The target is a PspA-associated domain-containing protein from Candidatus Nitrosocosmicus franklandus, possibly just one domain of it. The site is mostly loops, with some strand and helix, and mixes hydrophobic and charged side chains.

Target sequence: MNNEIEREFKTVRILGGGQFKIDLDTVKEINQIDNEMVSLLQNNENNETVKKEFDEKIRKIYDKINEKGIKIEFKEITASDIIIPGLDIDLKKARELFKGEGIIDDLY

The binder is a 115-residue nanobody that starts as: EVQLVESGGGLVQAGESLRLSCAASGSISSALIVGWYRQPPGKQREGVAAIYFGDEIEYAESVKGRFAISKANAKNTVYLQMNSLRPEDTAVYYCKVQIRSRNYWGQGTQVTVSS

Residues are numbered sequentially along each chain, without an antibody scheme. All structures and binding effects here are computed rather than measured. Each mutant is built on the best design so far, called the parent.

## Mutant 1: Q98F

The swap is in CDR3. The starting design cannot be placed reliably on the target, so its Gln98 has no assignable contacts. With Q98F, predicted binding comes out weaker than for the parent. The mutant's placement is also uncertain, leaving no structural explanation, and the swap is dropped.

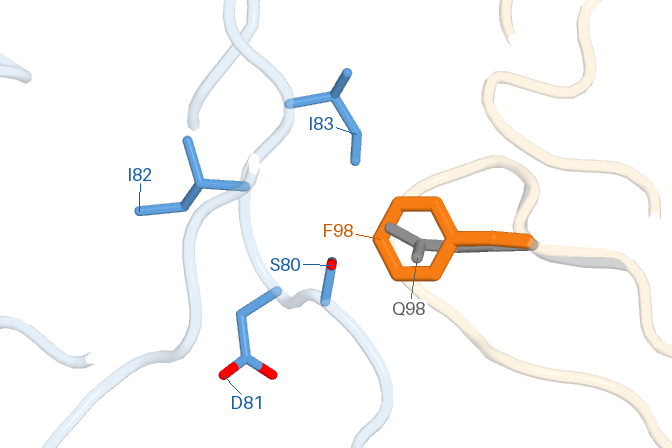
Q98F near target Ser80, Asp81, Ile82 and Ile83, with the old binder overlaid on the new pose (old side chain gray, new orange, target blue). Dashes in these pictures mark polar contacts in a single prediction; the description keeps to bonds found in a majority of the models.

## Mutant 2: I33M

Ile33, in CDR1, likewise has no known partner. For I33M, the model expects binding to rise sharply, and this becomes the parent. The nanobody now takes a defined position, with its Met33 against target Ile83. Flexible methionine may fit that hydrophobic spot more easily than branched isoleucine.

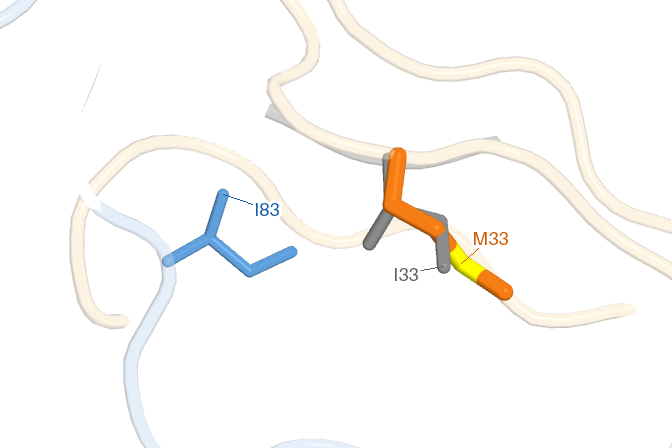
I33M beside target Ile83.

## Mutant 3: Y52K

Tyr52 in CDR2 hydrogen-bonds to target Arg13 and lies against Arg13, Leu15 and Ile83. Y52K likely makes a much looser binder, by the prediction, and is discarded. No reliable complex emerges. Lysine removes the ring and brings a positive charge toward the target's arginine, both plausible costs.

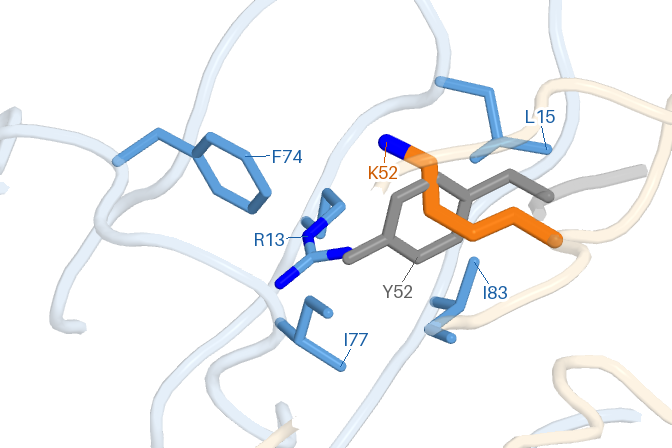
Y52K with target Arg13, Leu15 and Ile83.

## Mutant 4: S30N

Ser30 in CDR1 rests against target Glu96. With S30N, computed binding comes out about equal to the parent's, so serine stays. The asparagine adds a hydrogen bond to that glutamate, but this may only replace bonds both groups would make with water.

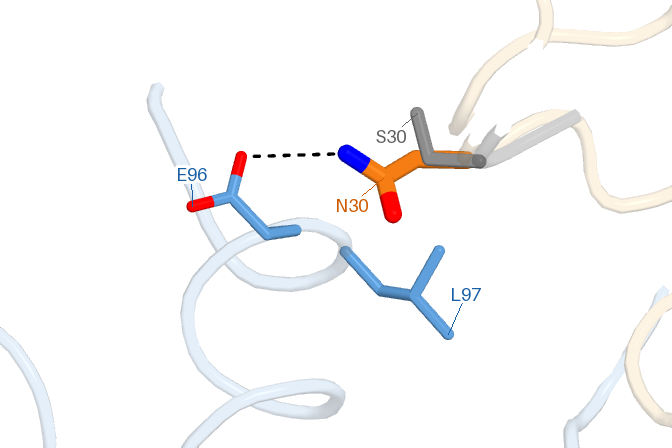
S30N near target Glu96 and Leu97.

## Mutant 5: Y52R

Arginine replaces the CDR2 tyrosine that contacts target Arg13, Leu15 and Ile83. For Y52R, the model expects binding to fall steeply, and the parent stands. The binding mode becomes uncertain. Arginine has a flat end and can hydrogen-bond, but its charge probably suits this patch no better than lysine's.

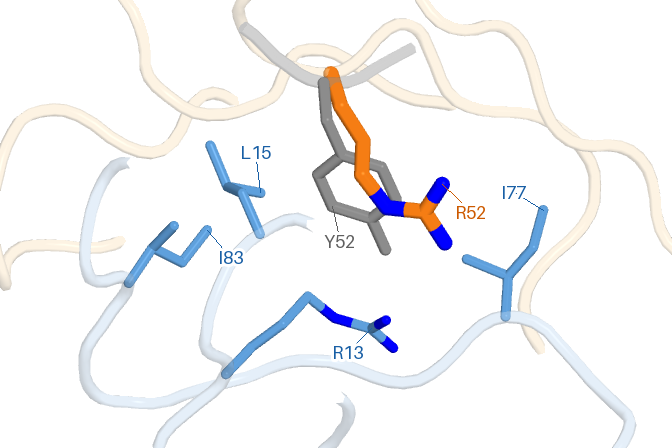
Y52R with target Arg13, Leu15, Ile77 and Ile83.

## Mutant 6: F53L

Phe53 in CDR2 sits against target Ile89, Lys93 and Leu97. F53L is predicted to make a tighter binder, which becomes the parent. Leucine gives up target Ile89 but keeps the other contacts, while binder Ser30 gains hydrogen bonds to target Lys93 and Glu96. The smaller side chain may let both loops settle better against the target helix.

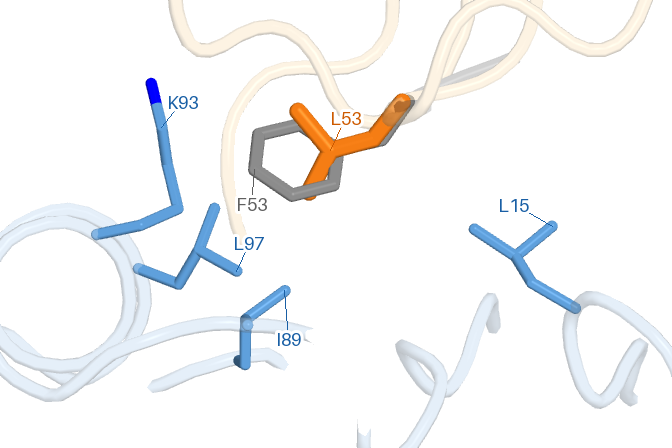
F53L among target Leu15, Ile89, Lys93 and Leu97.

## Mutant 7: N103E

Asn103 in CDR3 only grazes target Ser80 and Asp81. With N103E, modelled binding comes out far weaker, so asparagine stays. The model can no longer settle on a complex. Repulsion from target Asp81 is a reasonable guess, since charge acts even where there is little direct contact.

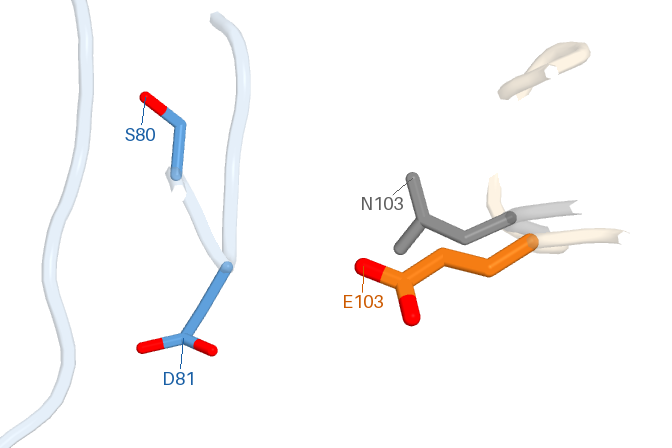
N103E beside target Ser80 and Asp81.

## Mutant 8: L32W/S101R

Leu32 in CDR1 touches target Ile83 and Leu97. Ser101 in CDR3 makes a backbone-to-backbone hydrogen bond with target Gly102 and lies along Ile103, Ile104 and Asp105. For the pair, the model expects binding to fall sharply, and neither swap is kept. There is no dependable structure to inspect. Both add bulk where the fit may already be snug, and either could be responsible.

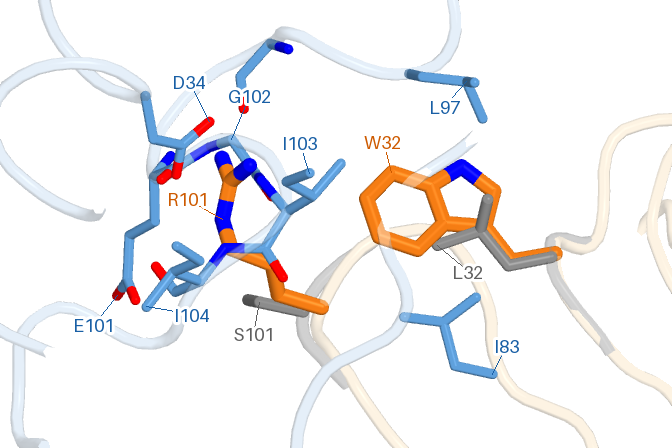
L32W/S101R overlaid on the parent's pose, near target Ile83, Leu97, Gly102, Ile103 and Ile104.

## Mutant 9: K96R/S101R

Both swaps are in CDR3, where Lys96 brushes target Ala79 and Ser80, and binder Ser101 follows the target loop around Gly102. The pair likely gives a much looser binder in the model, with no clear docking position, and is dropped. Its presence in both double mutants makes S101R the suspect, though it is not tested alone.

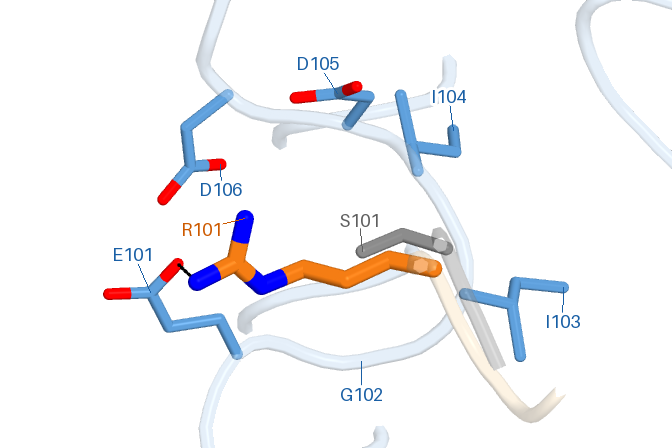
S101R beside the target stretch from Glu101 to Asp106.

## Mutant 10: A50S

Ala50 in CDR2 makes only glancing contact with target Ile77. With A50S, predicted binding comes out about level, and the parent is retained. Serine makes the same faint contact, so its hydroxyl apparently finds nothing useful to do.

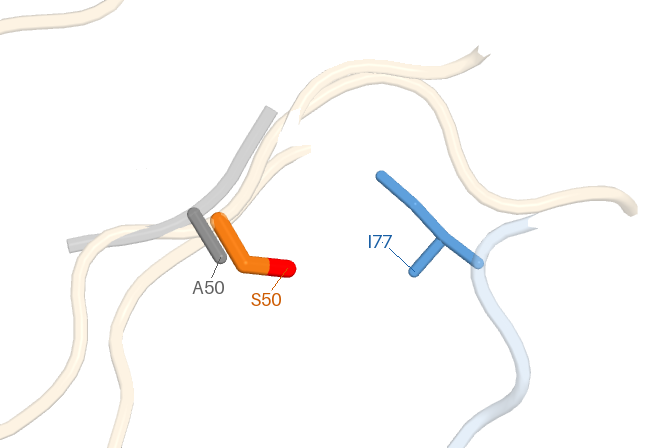
A50S near target Ile77.

## Mutant 11: Y52F/L53F

In CDR2, Tyr52 hydrogen-bonds to target Arg13 and also covers Leu15 and Ile83, while binder Leu53 touches target Lys93 and Leu97. For Y52F/L53F, the model expects binding to fall, so the parent stays.

Binder Phe52 keeps the ring's packing but loses the hydrogen bond. Binder Phe53 regains target Ile89, and the hydrogen bonds from binder Ser30 disappear. Undoing F53L could account for the loss by itself, so the value of the tyrosine hydroxyl is unclear.

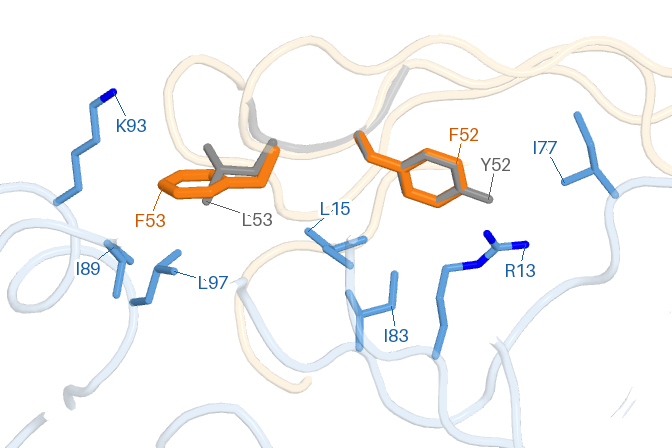
Y52F/L53F with target Arg13, Leu15, Ile83, Ile89, Lys93 and Leu97.

## Mutant 12: S30V/Q98F

Ser30 in CDR1 hydrogen-bonds to target Lys93 and Glu96, and Gln98 in CDR3 leans on target Ile83. S30V/Q98F is predicted to make a tighter binder, and both swaps enter the parent.

Valine packs against serine's former partners, while phenylalanine spans target Asp81 and Ile83. Elsewhere, binder Leu32 gains target Pro85, and binder Arg100 approaches the like-charged target Lys99. Binder Met33 and Tyr52 lose target Ile83, and binder Leu53 loses target Leu97.

The added nonpolar contact may outweigh the lost hydrogen bonds, but neither swap can take sole credit. Q98F alone was unfavorable in the starting design, so either its effect depends on context or valine compensates.

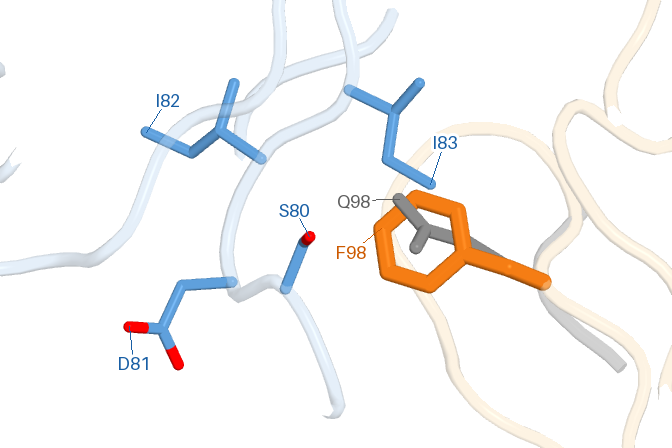
Q98F with target Ser80, Asp81, Ile82 and Ile83.

## Mutant 13: V30S/L53F

Val30 in CDR1 contacts target Lys93 and Glu96, and Leu53 in CDR2 shares that lysine. With both reverted, computed binding comes out far weaker, and the parent stands.

The serine touches only target Glu96, while the phenylalanine reaches target Ile89, Lys93 and Leu97. Binder Met33 regains target Ile83 and framework Tyr37 bonds to the backbone of target Thr78, but binder Arg100 loses its hydrogen bond to the backbone of target Glu96. The binder seems to shift into a poorer fit despite the new contacts.

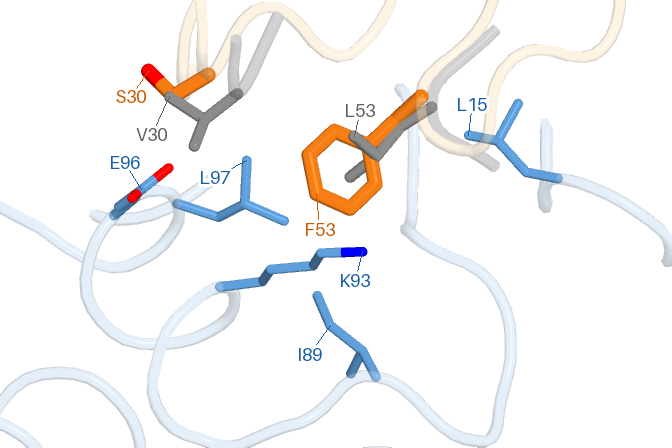
V30S/L53F near target Ile89, Lys93, Glu96 and Leu97.

## Mutant 14: R100H

Arg100 in CDR3 hydrogen-bonds to the backbone of target Glu96 and lies against Leu97 and Lys99, close to the latter's positive charge. For R100H, the model expects binding to fall steeply, so arginine stays.

Histidine keeps the hydrogen bond and target Leu97 but loses Lys99. Binder Leu53 trades target Lys93 for Leu97, while binder Met33 and Phe98 pick up target Ile83 and Ile82, respectively. The hydrogen bond alone is apparently not enough, and arginine's reach may matter.

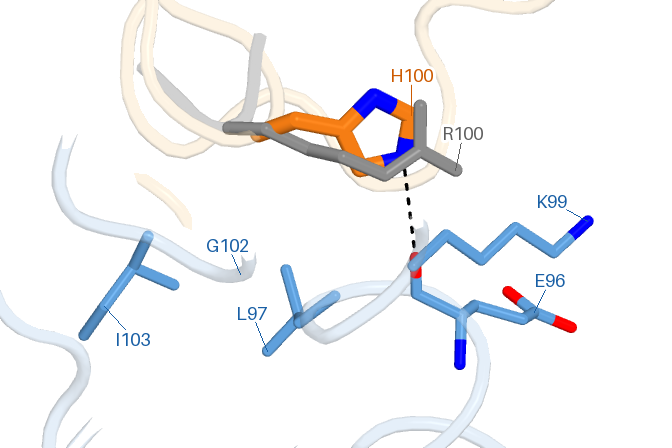
R100H with target Glu96, Leu97 and Lys99.

## Mutant 15: R100T

Threonine replaces the same arginine, which contacts target Glu96, Leu97 and Lys99. R100T likely makes a much looser binder, according to the model, and is discarded. Threonine bonds to the backbone of target Leu97 instead and touches Gly102, while binder Arg102 loses its salt bridge to target Asp105. A short, branched residue may reposition CDR3.

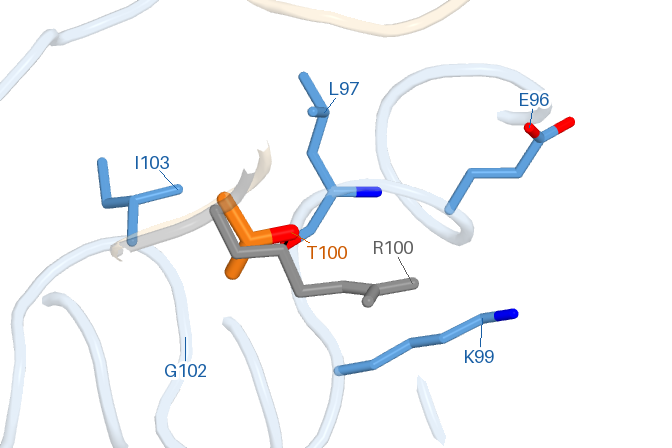
R100T with target Glu96, Leu97, Lys99 and Gly102.

## Mutant 16: F98Q/R102I

In CDR3, Phe98 covers target Asp81 and Ile83, and binder Arg102 forms a salt bridge with target Asp105. With F98Q/R102I, predicted binding comes out weaker, and neither swap is kept. Glutamine retains only target Ile83, which binder Met33 also regains, and isoleucine finds no lasting partner. The cost could come from the lost packing, the lost charge pair or both.

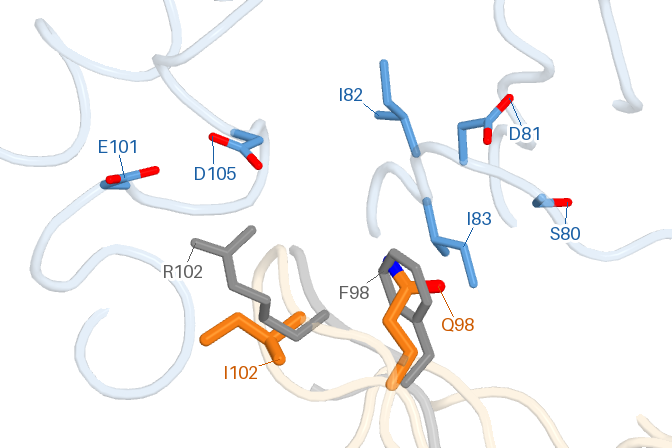
F98Q/R102I near target Asp81, Ile83 and Asp105.

## Mutant 17: R100K

Lysine replaces the CDR3 arginine that lies along target Glu96, Leu97 and Lys99. For R100K, the model expects binding to fall, and the parent stays. Only the contact with target Leu97 survives. Still, the loss is smaller than with histidine or threonine, suggesting that a long, positive side chain suits this spot despite the target lysine nearby.

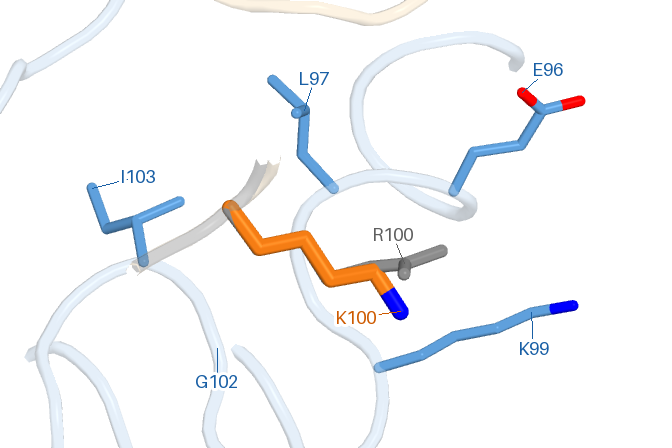
R100K with target Glu96, Leu97 and Lys99.

## Mutant 18: S29H/Y52H

Ser29 in CDR1 just skims target Lys93, while Tyr52 in CDR2 hydrogen-bonds to target Arg13 and rests on it and Leu15. S29H/Y52H is predicted to make a far looser binder and is dropped. No trustworthy pose remains. Earlier losses at binder position 52 point toward the smaller, more polar ring there, though S29H may contribute.

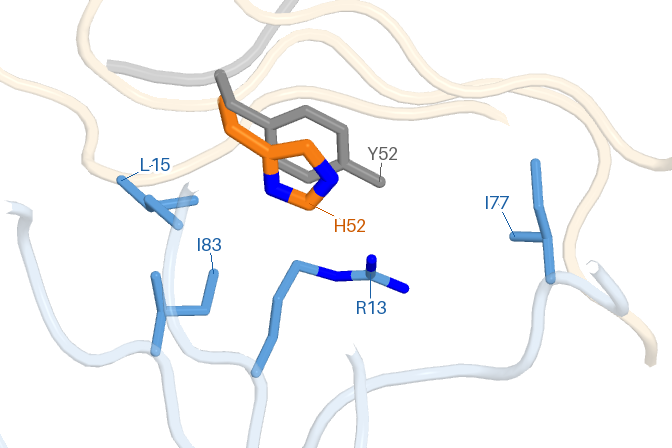
Y52H with target Arg13, Leu15, Ile77 and Ile83.

## What this target wants

The best design is mutant 12, carrying S30V/I33M/F53L/Q98F. It has a confidently modelled interface and far stronger predicted binding than the start.

Final sequence: EVQLVESGGGLVQAGESLRLSCAASGSISVALMVGWYRQPPGKQREGVAAIYLGDEIEYAESVKGRFAISKANAKNTVYLQMNSLRPEDTAVYYCKVFIRSRNYWGQGTQVTVSS

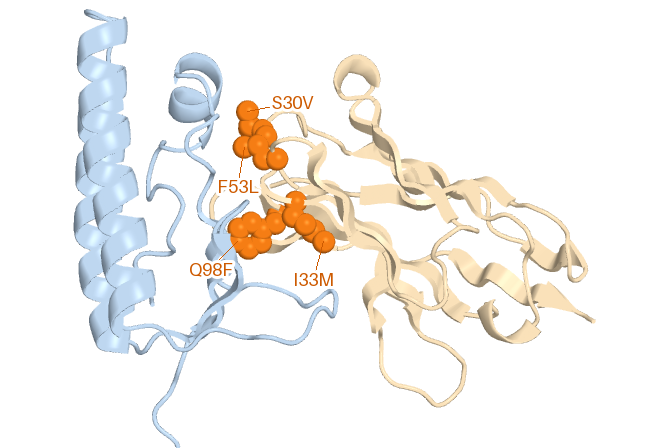
The final complex, with the target pale blue, the binder pale orange and side chains changed from the start as orange spheres.

The predictions favor medium-sized hydrophobic residues along the target helix: binder Val30 and Leu53 against target Lys93, and binder Leu32 bridging target Ile83, Pro85 and Leu97. Binder Phe98 adds a ring over target Asp81 and Ile83. Binder Met33 gives the largest predicted gain but has no steady contact in the final complex, so its role there may be indirect.

Around target Arg13, the predictions favor binder Tyr52, accompanied by a salt bridge from binder Glu58. That glutamate and framework Tyr37 also touch target Ile77, though neither is varied. In CDR3, they favor a long Arg100 and probably a small residue at 101, with Arg102 paired to target Asp105.

They disfavor positive charge at binder position 52, phenylalanine at 53, shorter side chains at 100, glutamate at 103 and, less certainly, added bulk at 32 or 101.